The starting design was a 124-residue nanobody for which modelling found no reliable way of sitting on its target, a GntR family transcriptional regulator from Streptosporangiaceae (possibly a single domain of it). Every structure here was computed, and every statement about binding is a prediction from those structures, not a measurement.

Target: MGTPLIPRRTPLYQEIANGIIEEIRRGAIKVNRRIPSEKTLMQRYGVSKLTARHAVAFLRERGWVFTVPYRGTYVNQPEKWPEENRGS

Starting nanobody: DVQLVESGGGLVQPGGSLRLSCAYSGSTSGIDIVDWYRQAPGKERELVAGIIFGPDNYADSTNYADSVKGRFTISRDSAKNTVYLQMNSLKPEDTAVYYCNAGDSVGDGEYEYWGQGTQVTVSS

A model of the two together, with the target as the first chain:
């Protein structure tokens, strides 16, 4: 039995972020609505608080979301999203 | 349960102004975001502006669709449980039914409440 070819892994924080991006792109999380909290991300993906925070920071740095102090993190207007993802 | 009632719509000439109100009542203590959407005939409902309530002594966070920036202003009066949309420099393409939509921050679940809508018509 041959060992399956394992491609280079995407970091866990980026896998989490990519999942959230997909939810945003397909409309499962609407503009101006909260993404899952860091606690929910930790529970959903079985990751540390630091990894969940890193995923959220990745989204924020690329314009997918914005954080409101004491409220949470929300999906940005599509005009703020990376250009390659502002389709249709 | 939360009830939302929009008002302030009407007929106005291009370049004119209207102020819409969204009054929310009922179990409102968890409401921390109110958005205005609009839907023109034959089109999909689109987000126009949103306001996320700041906690006590912190400013609210507002955001706008590019098509209305500089012309529309969202605000609230927490004593009246009302969110306003001030619409200036109105254009025919702003003609739509305007809906308010409120979010509830209870848990990580998404809870949405919608009003019945108020018609805005911009025509000569």
């Amino acid at each position: 039995m041959g060992t399956p070819l394992i491609p280079r892994r995407t970091p866990l924080y980026q896998e989490i972020a990519n999942g959230i991006i997909e939810e945003i792109r397909r409309g499962a999380i609407k503009v101006n609505r909260r993404i899952p909290s860091e606690k929910t991300l930790m529970q959903r993906y079985g990751v540390s608080k630091l990894t969940a925070r890193h995923a959220v920071a990745f989204l924020r740095e690329r314009g997918w979301v914005f954080t409101v102090p004491y409220r949470g993190t929300y999906v940005n207007q599509p005009e703020k999203w990376p250009e390659e993802n502002r389709g249709s | 349960d939360v009830q939302l009632v929009e008002s302030g719509g009407g007929l106005v000439q291009p370049g004119g102004s209207l102020r819409l109100s969204c009054a929310y009542s009922g179990s409102t203590s968890g409401i921390d975001i109110v958005d205005w959407y609009r839907q023109a005939p034959g089109k999909e409902r689109e987000l126009v502006a949103g306001i996320i309530f700041g906690p006590d002594n912190y400013a609210d966070s507002t955001n706008y669709a590019d098509s209305v920036k500089g012309r529309f202003t969202i605000s609230r009066d927490s004593a009246k449980n009302t969110v306003y949309l001030q619409m200036n420099s109105l254009k025919p393409e702003d003609t739509a039914v305007y809906y308010c939509n409120a979010g509830d921050s209870v848990g990580d679940g998404e809870y949405e409440y919608w009003g019945q809508g108020t018609q805005v018509t911009v025509s000569s």

Numbering runs sequentially along each chain, not by an antibody scheme. All substitutions were in the nanobody, each made on the baseline, the best design up to that point.

The first round put aspartate in place of Phe53 and valine in place of Pro55, two CDR2 residues with no assignable contacts. With these in the sequence, predicted affinity was lower. The variant had no reliable pose either, so contacts could not explain the drop.

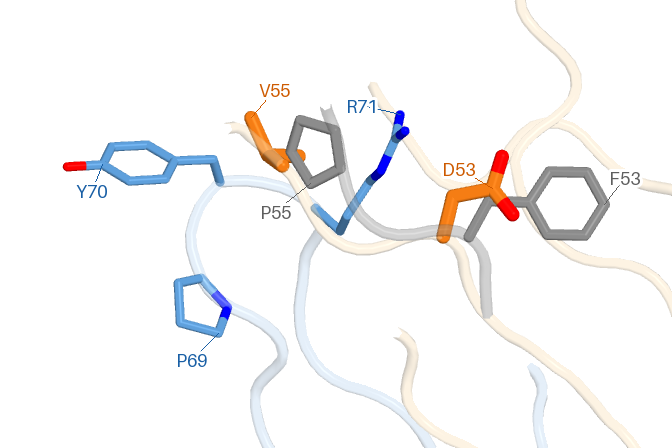
Asp53 and Val55 near target Pro69, Tyr70 and Arg71, with old side chains gray, new ones orange and target residues blue. Only one of the repeated predictions is pictured each time, with dashes for its possible hydrogen bonds; a bond that most other predictions lack is treated as absent in the text.

Round two tried tyrosine in place of Ile33 in CDR1 and threonine in place of Asp108 in CDR3, neither with known partners. The pair was predicted to lower affinity. The nanobody remained unplaced, leaving the cause open.

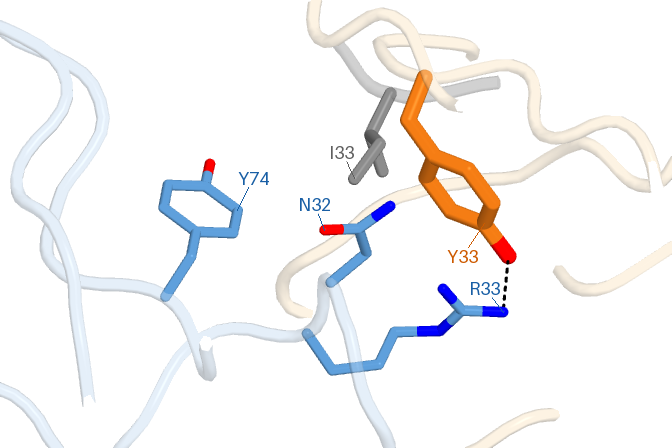
Tyrosine in place of Ile33, with target Asn32, Arg33 and Tyr74.

Next came aspartate in place of Pro55 and proline in place of Tyr111 in CDR3, again with no established contacts to lose. For modelled binding, the change was detrimental. No dependable pose emerged to show why.

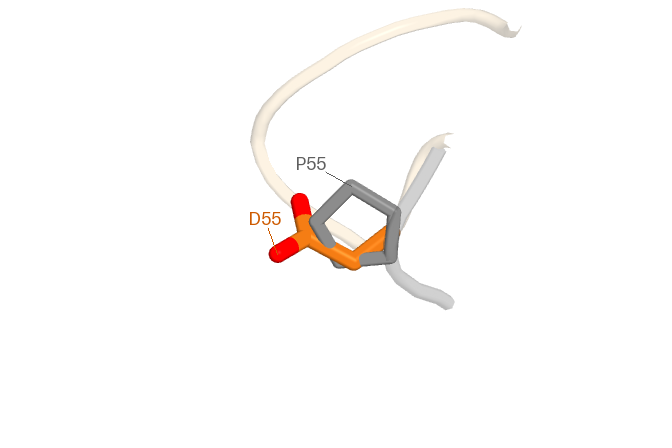
Aspartate in place of Pro55, with the old binder laid onto the new pose and no target residue near enough to draw.

Round four combined valine in place of Pro55 with alanine in place of Asp104 in CDR3, both still without defined partners. The variant was computed to bind more favorably and became the baseline. It had a credible pose, with Val55 against target Tyr70 and Arg71, while Ala104 made no lasting contact. Valine's nonpolar branches plausibly suit the ring and the arginine's hydrocarbon stem. Yet Val55 had also appeared in round one, so its partner substitution evidently mattered.

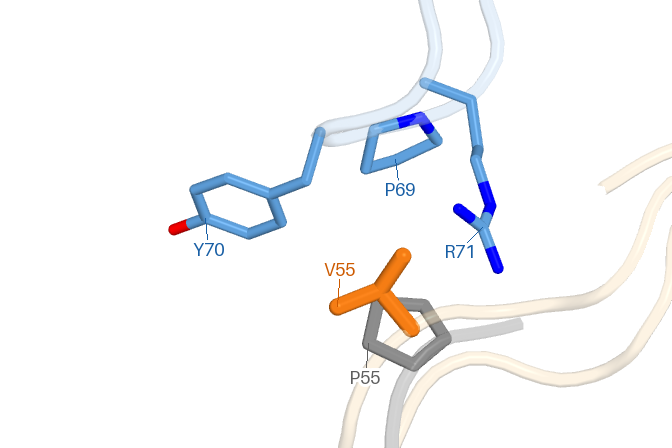
Valine in place of Pro55, with target Pro69, Tyr70 and Arg71.

Round five placed glutamate at Gly103, which grazed target Arg33, and glutamine at Tyr111, which had no steady partner. The resulting binder underperformed the baseline in prediction, and its pose became uncertain. Glutamate might have been too long for the space, although the loss of the tyrosine could equally have mattered.

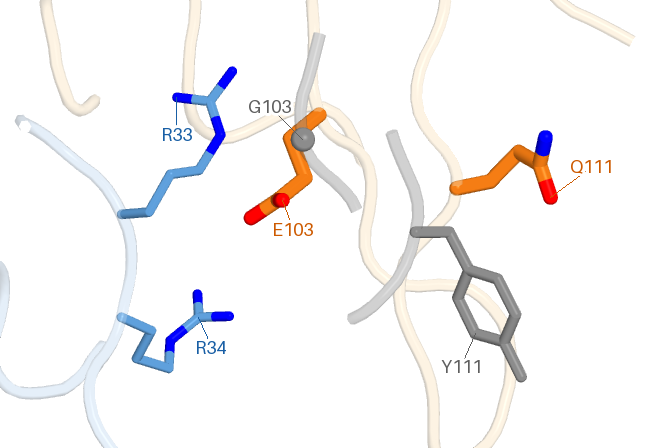
Glu103 and Gln111, with target Arg33 and Arg34.

Round six introduced tryptophan in place of Phe53, whose backbone hydrogen-bonded to target Arg71, and glutamate in place of Ser105, which hydrogen-bonded to target Arg34. Predicted affinity was about unchanged, and the baseline stayed. Trp53 kept the backbone bond, and Glu105 lay against Arg34 and formed a salt bridge with it. That gain may have been offset elsewhere: nanobody Asn63 left target Gln77, and nanobody Lys69 approached the like charge of target Lys80.

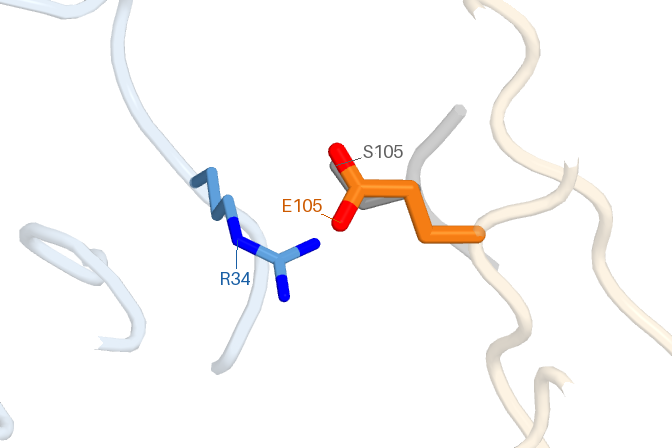
Glutamate in place of Ser105, with target Arg34.

In round seven, valine went in place of Ile33, which rested on target Asn32 and Tyr74, and aspartate in place of Glu112, which formed a salt bridge with target Arg33. The pair was predicted to enhance affinity and was carried forward. Val33 now leaned on target Arg33, Asp112 paired with both Lys30 and Arg33 of the target, and nanobody Asp32 gained a hydrogen bond to target Tyr74. The shorter side chains perhaps let the loops settle closer, but their contributions were not separated.

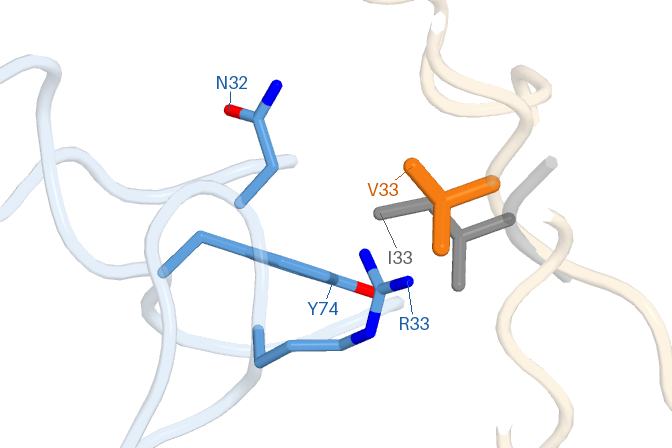
Valine in place of Ile33, with target Asn32, Arg33 and Tyr74.

Round eight tested asparagine in place of Asp32, which lay against target Arg71 and bonded to target Tyr74, and threonine in place of Gly54, which just brushed Arg71. For predicted binding, this was strongly detrimental, and no trustworthy pose remained. One possibility was that CDR2 needed glycine's small size or backbone freedom.

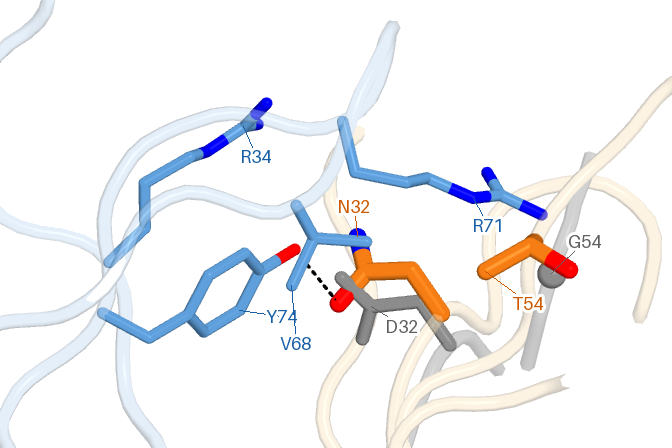
Asn32 and Thr54, with target Arg34, Val68, Arg71 and Tyr74.

Round nine put arginine in place of Gly103, at the edge of target Arg33, and asparagine in place of Asp112, the partner of target Lys30 and Arg33. The variant was modelled to bind far less favorably and could not be placed with confidence. Adding a positive charge while removing a negative one probably suited this basic patch poorly.

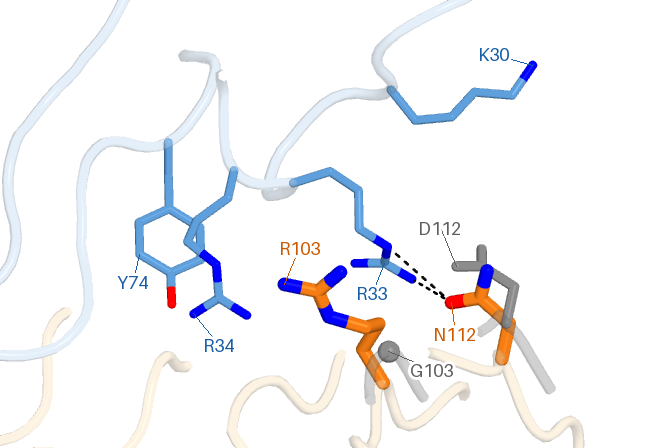
Arg103 and Asn112, with target Lys30, Arg33, Arg34 and Tyr74.

Round ten used lysine in place of Gly50 and leucine in place of Gly103, which lightly touched target Asn32 and Arg33 respectively. This binder fell far short of the baseline in predicted binding. Its pose was unresolved, and crowding was a plausible cause, since long side chains had arrived where there had been none.

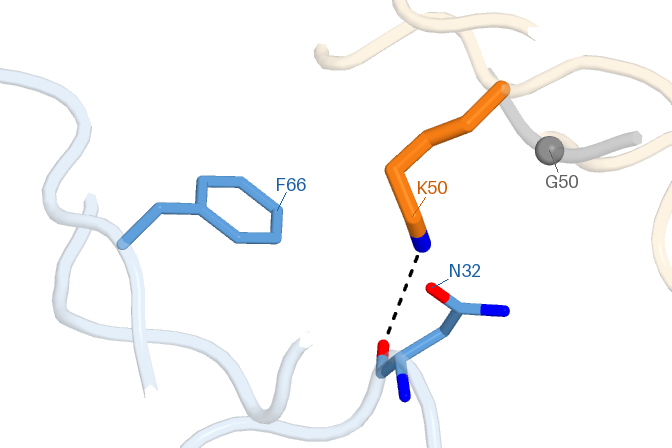
Lysine in place of Gly50, with target Asn32 and Phe66.

Round eleven brought tryptophan in place of Asp32, the neighbor of target Arg71 and Tyr74, and tyrosine in place of Val33, which met target Arg33. Once they were in the sequence, predicted affinity was much lower. The pose was lost, suggesting that this stretch of CDR1 lacked room for the pair of large rings.

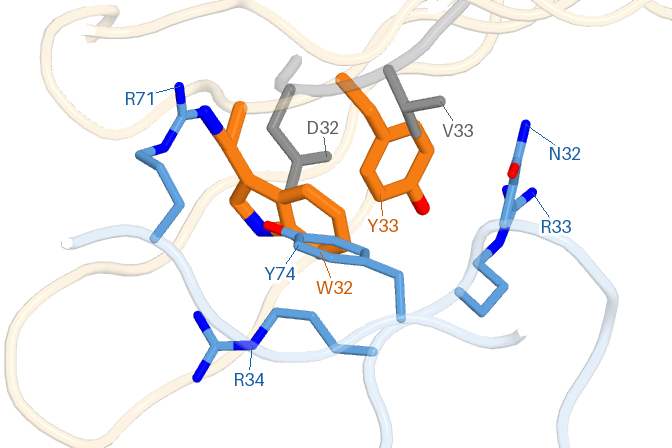
Trp32 and Tyr33, with target Asn32, Arg33, Arg34, Arg71 and Tyr74.

Round twelve tried glutamate in place of Val33, which lay on target Arg33, and glutamine in place of Asn101, which hydrogen-bonded to the same arginine. The variant was predicted to be sharply affinity-lowering and had no settled pose. Glutamate offered a complementary charge, but the longer side chains may have spoiled a close fit.

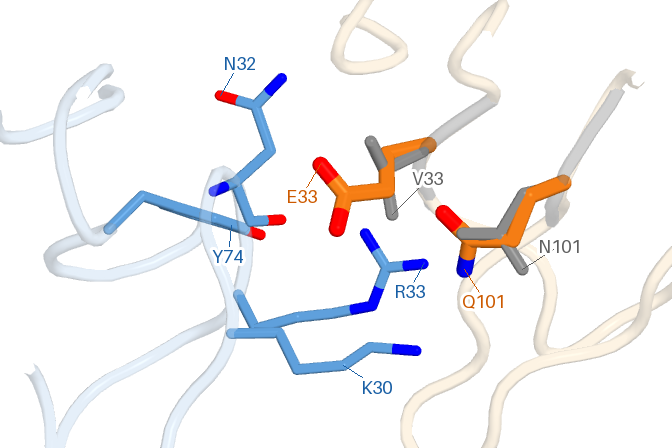
Glu33 and Gln101, with the variant laid onto the earlier design's pose beside target Lys30, Asn32, Arg33 and Tyr74.

Round thirteen put threonine in place of Asp32, which contacted target Arg71 and Tyr74, alanine in place of Gly103, which skimmed target Arg33, and aspartate in place of Glu110, which paired with target Arg34. For computed binding, the set was beneficial, and it became the baseline. Thr32 stayed against Arg71 without the Tyr74 bond, Ala103 nestled against Arg33, and Asp110 kept the salt bridge. Val33 lost touch with Arg33, and Asp112 with target Lys30. A methyl group at 103 may have filled a gap too small for glutamate, arginine or leucine, though it was never tested alone.

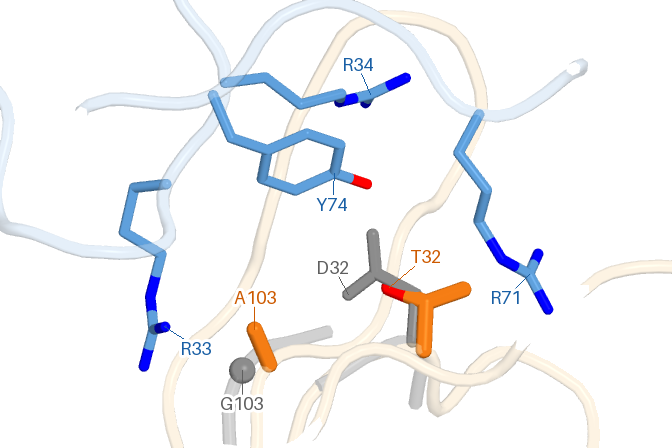
Thr32 and Ala103, with target Arg33, Arg34, Arg71 and Tyr74.

Round fourteen introduced serine in place of Gly30, which had no steady partner, and aspartate in place of Gly109, which grazed target Arg34. In the modelled complex the variant bound more favorably, and both substitutions were kept. Ser30 remained out of steady contact and Asp109 only grazed Arg34, so contacts did not explain the gain. Stiffer loops or extra negative charge near the arginine might have helped.

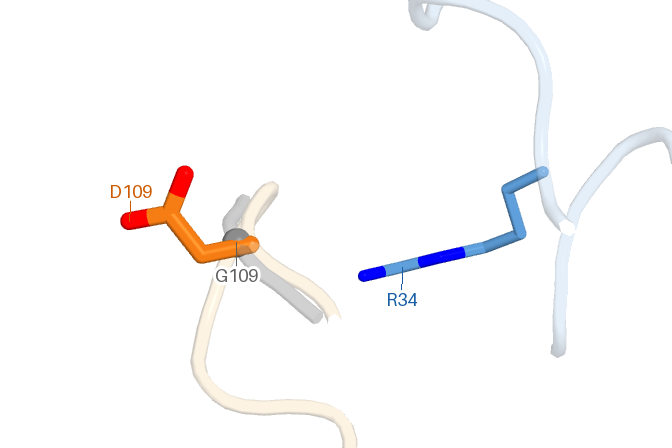
Aspartate in place of Gly109, with target Arg34.

Round fifteen put glycine in place of both Ser30, which had no lasting contact, and Phe53, whose backbone bonded to target Arg71. The binder bearing these was predicted to underperform the baseline. Gly53 preserved the backbone bond and Gly30 found no partner, so the cost may have come from looser loops.

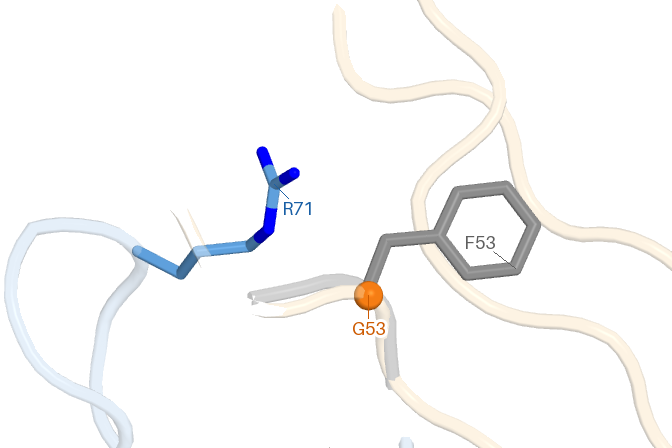
Glycine in place of Phe53, with target Arg71.

Round sixteen placed tryptophan at Ile52, which sat on target Phe66, Val68 and Tyr74, and at Asp110, the salt-bridge partner of target Arg34. With both present, predicted affinity was far lower. Trp52 kept the old neighbors and reached target Asn32, while Trp110 lay on Arg34 and Tyr74. Nanobody Asp108 took over the salt bridge, and nanobody Ala65 gained a backbone hydrogen bond to target Gln77. These added contacts did not account for the loss, though the bulky rings may have fitted poorly.

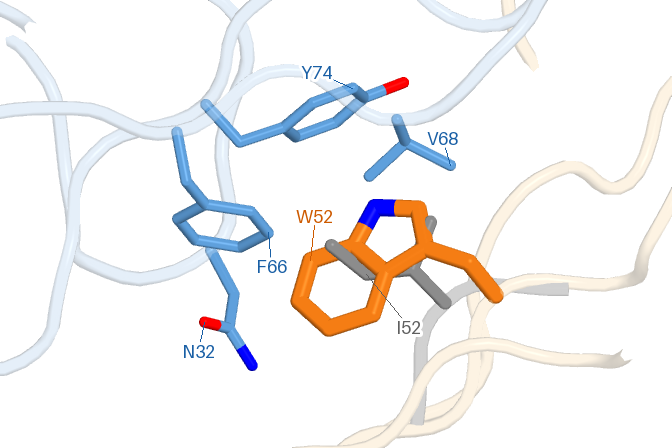
Tryptophan in place of Ile52, with target Asn32, Phe66, Val68 and Tyr74.

Round seventeen tested lysine in place of Ile52, on the target's Phe66, Val68 and Tyr74 patch, and threonine in place of Ser105, by now only brushing target Arg34. The pair was predicted to lower affinity greatly, and no firm pose survived. A charge on that nonpolar patch was the likelier problem, although the threonine could not be excluded.

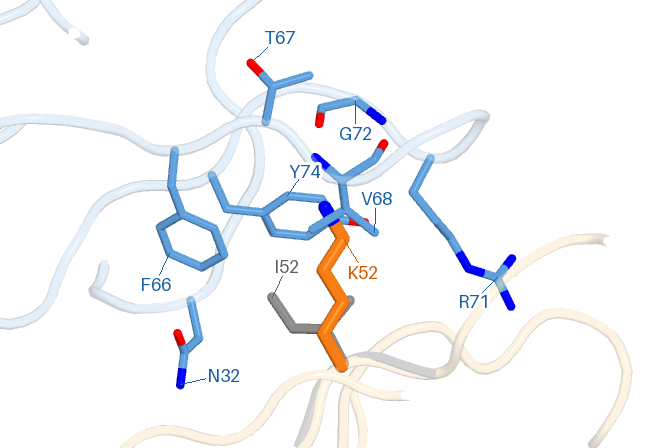
Lysine in place of Ile52, with the variant laid onto the earlier design's pose beside target Asn32, Phe66, Thr67, Val68, Arg71, Gly72 and Tyr74.

Round eighteen put aspartate in place of Thr32, which rested on target Arg71, and tyrosine in place of Ser105, at the fringe of target Arg34. For modelled binding, this was detrimental. Asp32 kept the Arg71 contact and regained the bond to target Tyr74, and Tyr105 lay along Arg34 and hydrogen-bonded to its backbone. However, nanobody Asp110 lost its salt bridge to Arg34, which may have outweighed those gains.

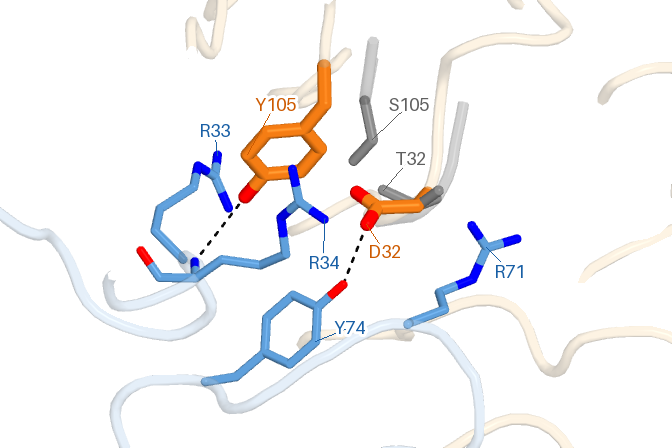
Asp32 and Tyr105, with target Arg33, Arg34, Arg71 and Tyr74.

The best design overall came from round fourteen. It carried Ser30, Thr32, Val33, Val55, Ala103, Ala104, Asp109, Asp110 and Asp112, had a confidently modelled interface, and was predicted to bind far better than the start.

Final nanobody: DVQLVESGGGLVQPGGSLRLSCAYSGSTSSITVVDWYRQAPGKERELVAGIIFGVDNYADSTNYADSVKGRFTISRDSAKNTVYLQMNSLKPEDTAVYYCNAAASVGDDDYDYWGQGTQVTVSS

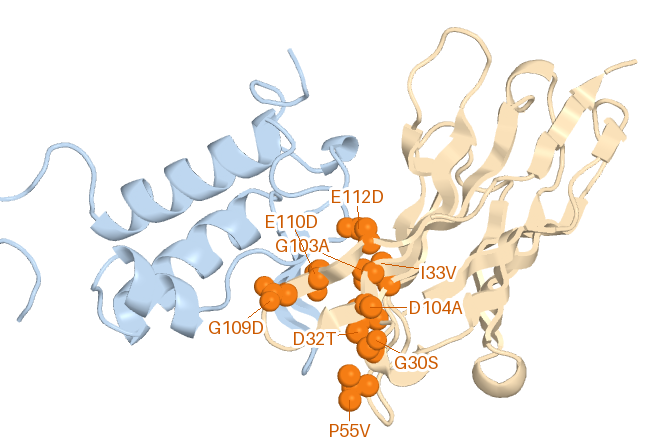
The whole final complex, with the target pale blue, the nanobody pale orange and side chains that differ from the start as orange spheres.

The predictions favored a binder that met the target's basic loop with short acidic and polar side chains. Target Arg33 took salt bridges from nanobody Asp35 and Asp112, a hydrogen bond from Asn101 and contact from the small Ala103. Target Arg34 paired with nanobody Asp110 and bonded to the backbone at Gly107. Nearby, nanobody Asp108 bonded to target Thr40, and nanobody Asp35 and Asn63 to target Asn32.

On the neighboring surface, the models favored moderately sized nonpolar groups: nanobody Ile52 on target Phe66, Val68 and Tyr74, and nanobody Val55 on target Tyr70 and Arg71. Nanobody Thr32 and the backbone of Phe53 also held Arg71, with either phenylalanine or tryptophan apparently tolerated at 53. Nanobody Tyr58 covered target Pro69 and Tyr70. In the framework, Leu47 met target Val31 and Tyr64 made a backbone bond with target Gln77, while Asp66 sat near the like charge of target Glu79, an untested possible weakness.

With the caution that substitutions always came in groups, the predictions argued against large rings at nanobody positions 32 and 33, anything bigger than alanine at 103, enlarging Gly50 or Gly54, bulk or charge at 52, and giving up the acids at 110 and 112. They favored a close, charge-matched fit over simply adding contacts.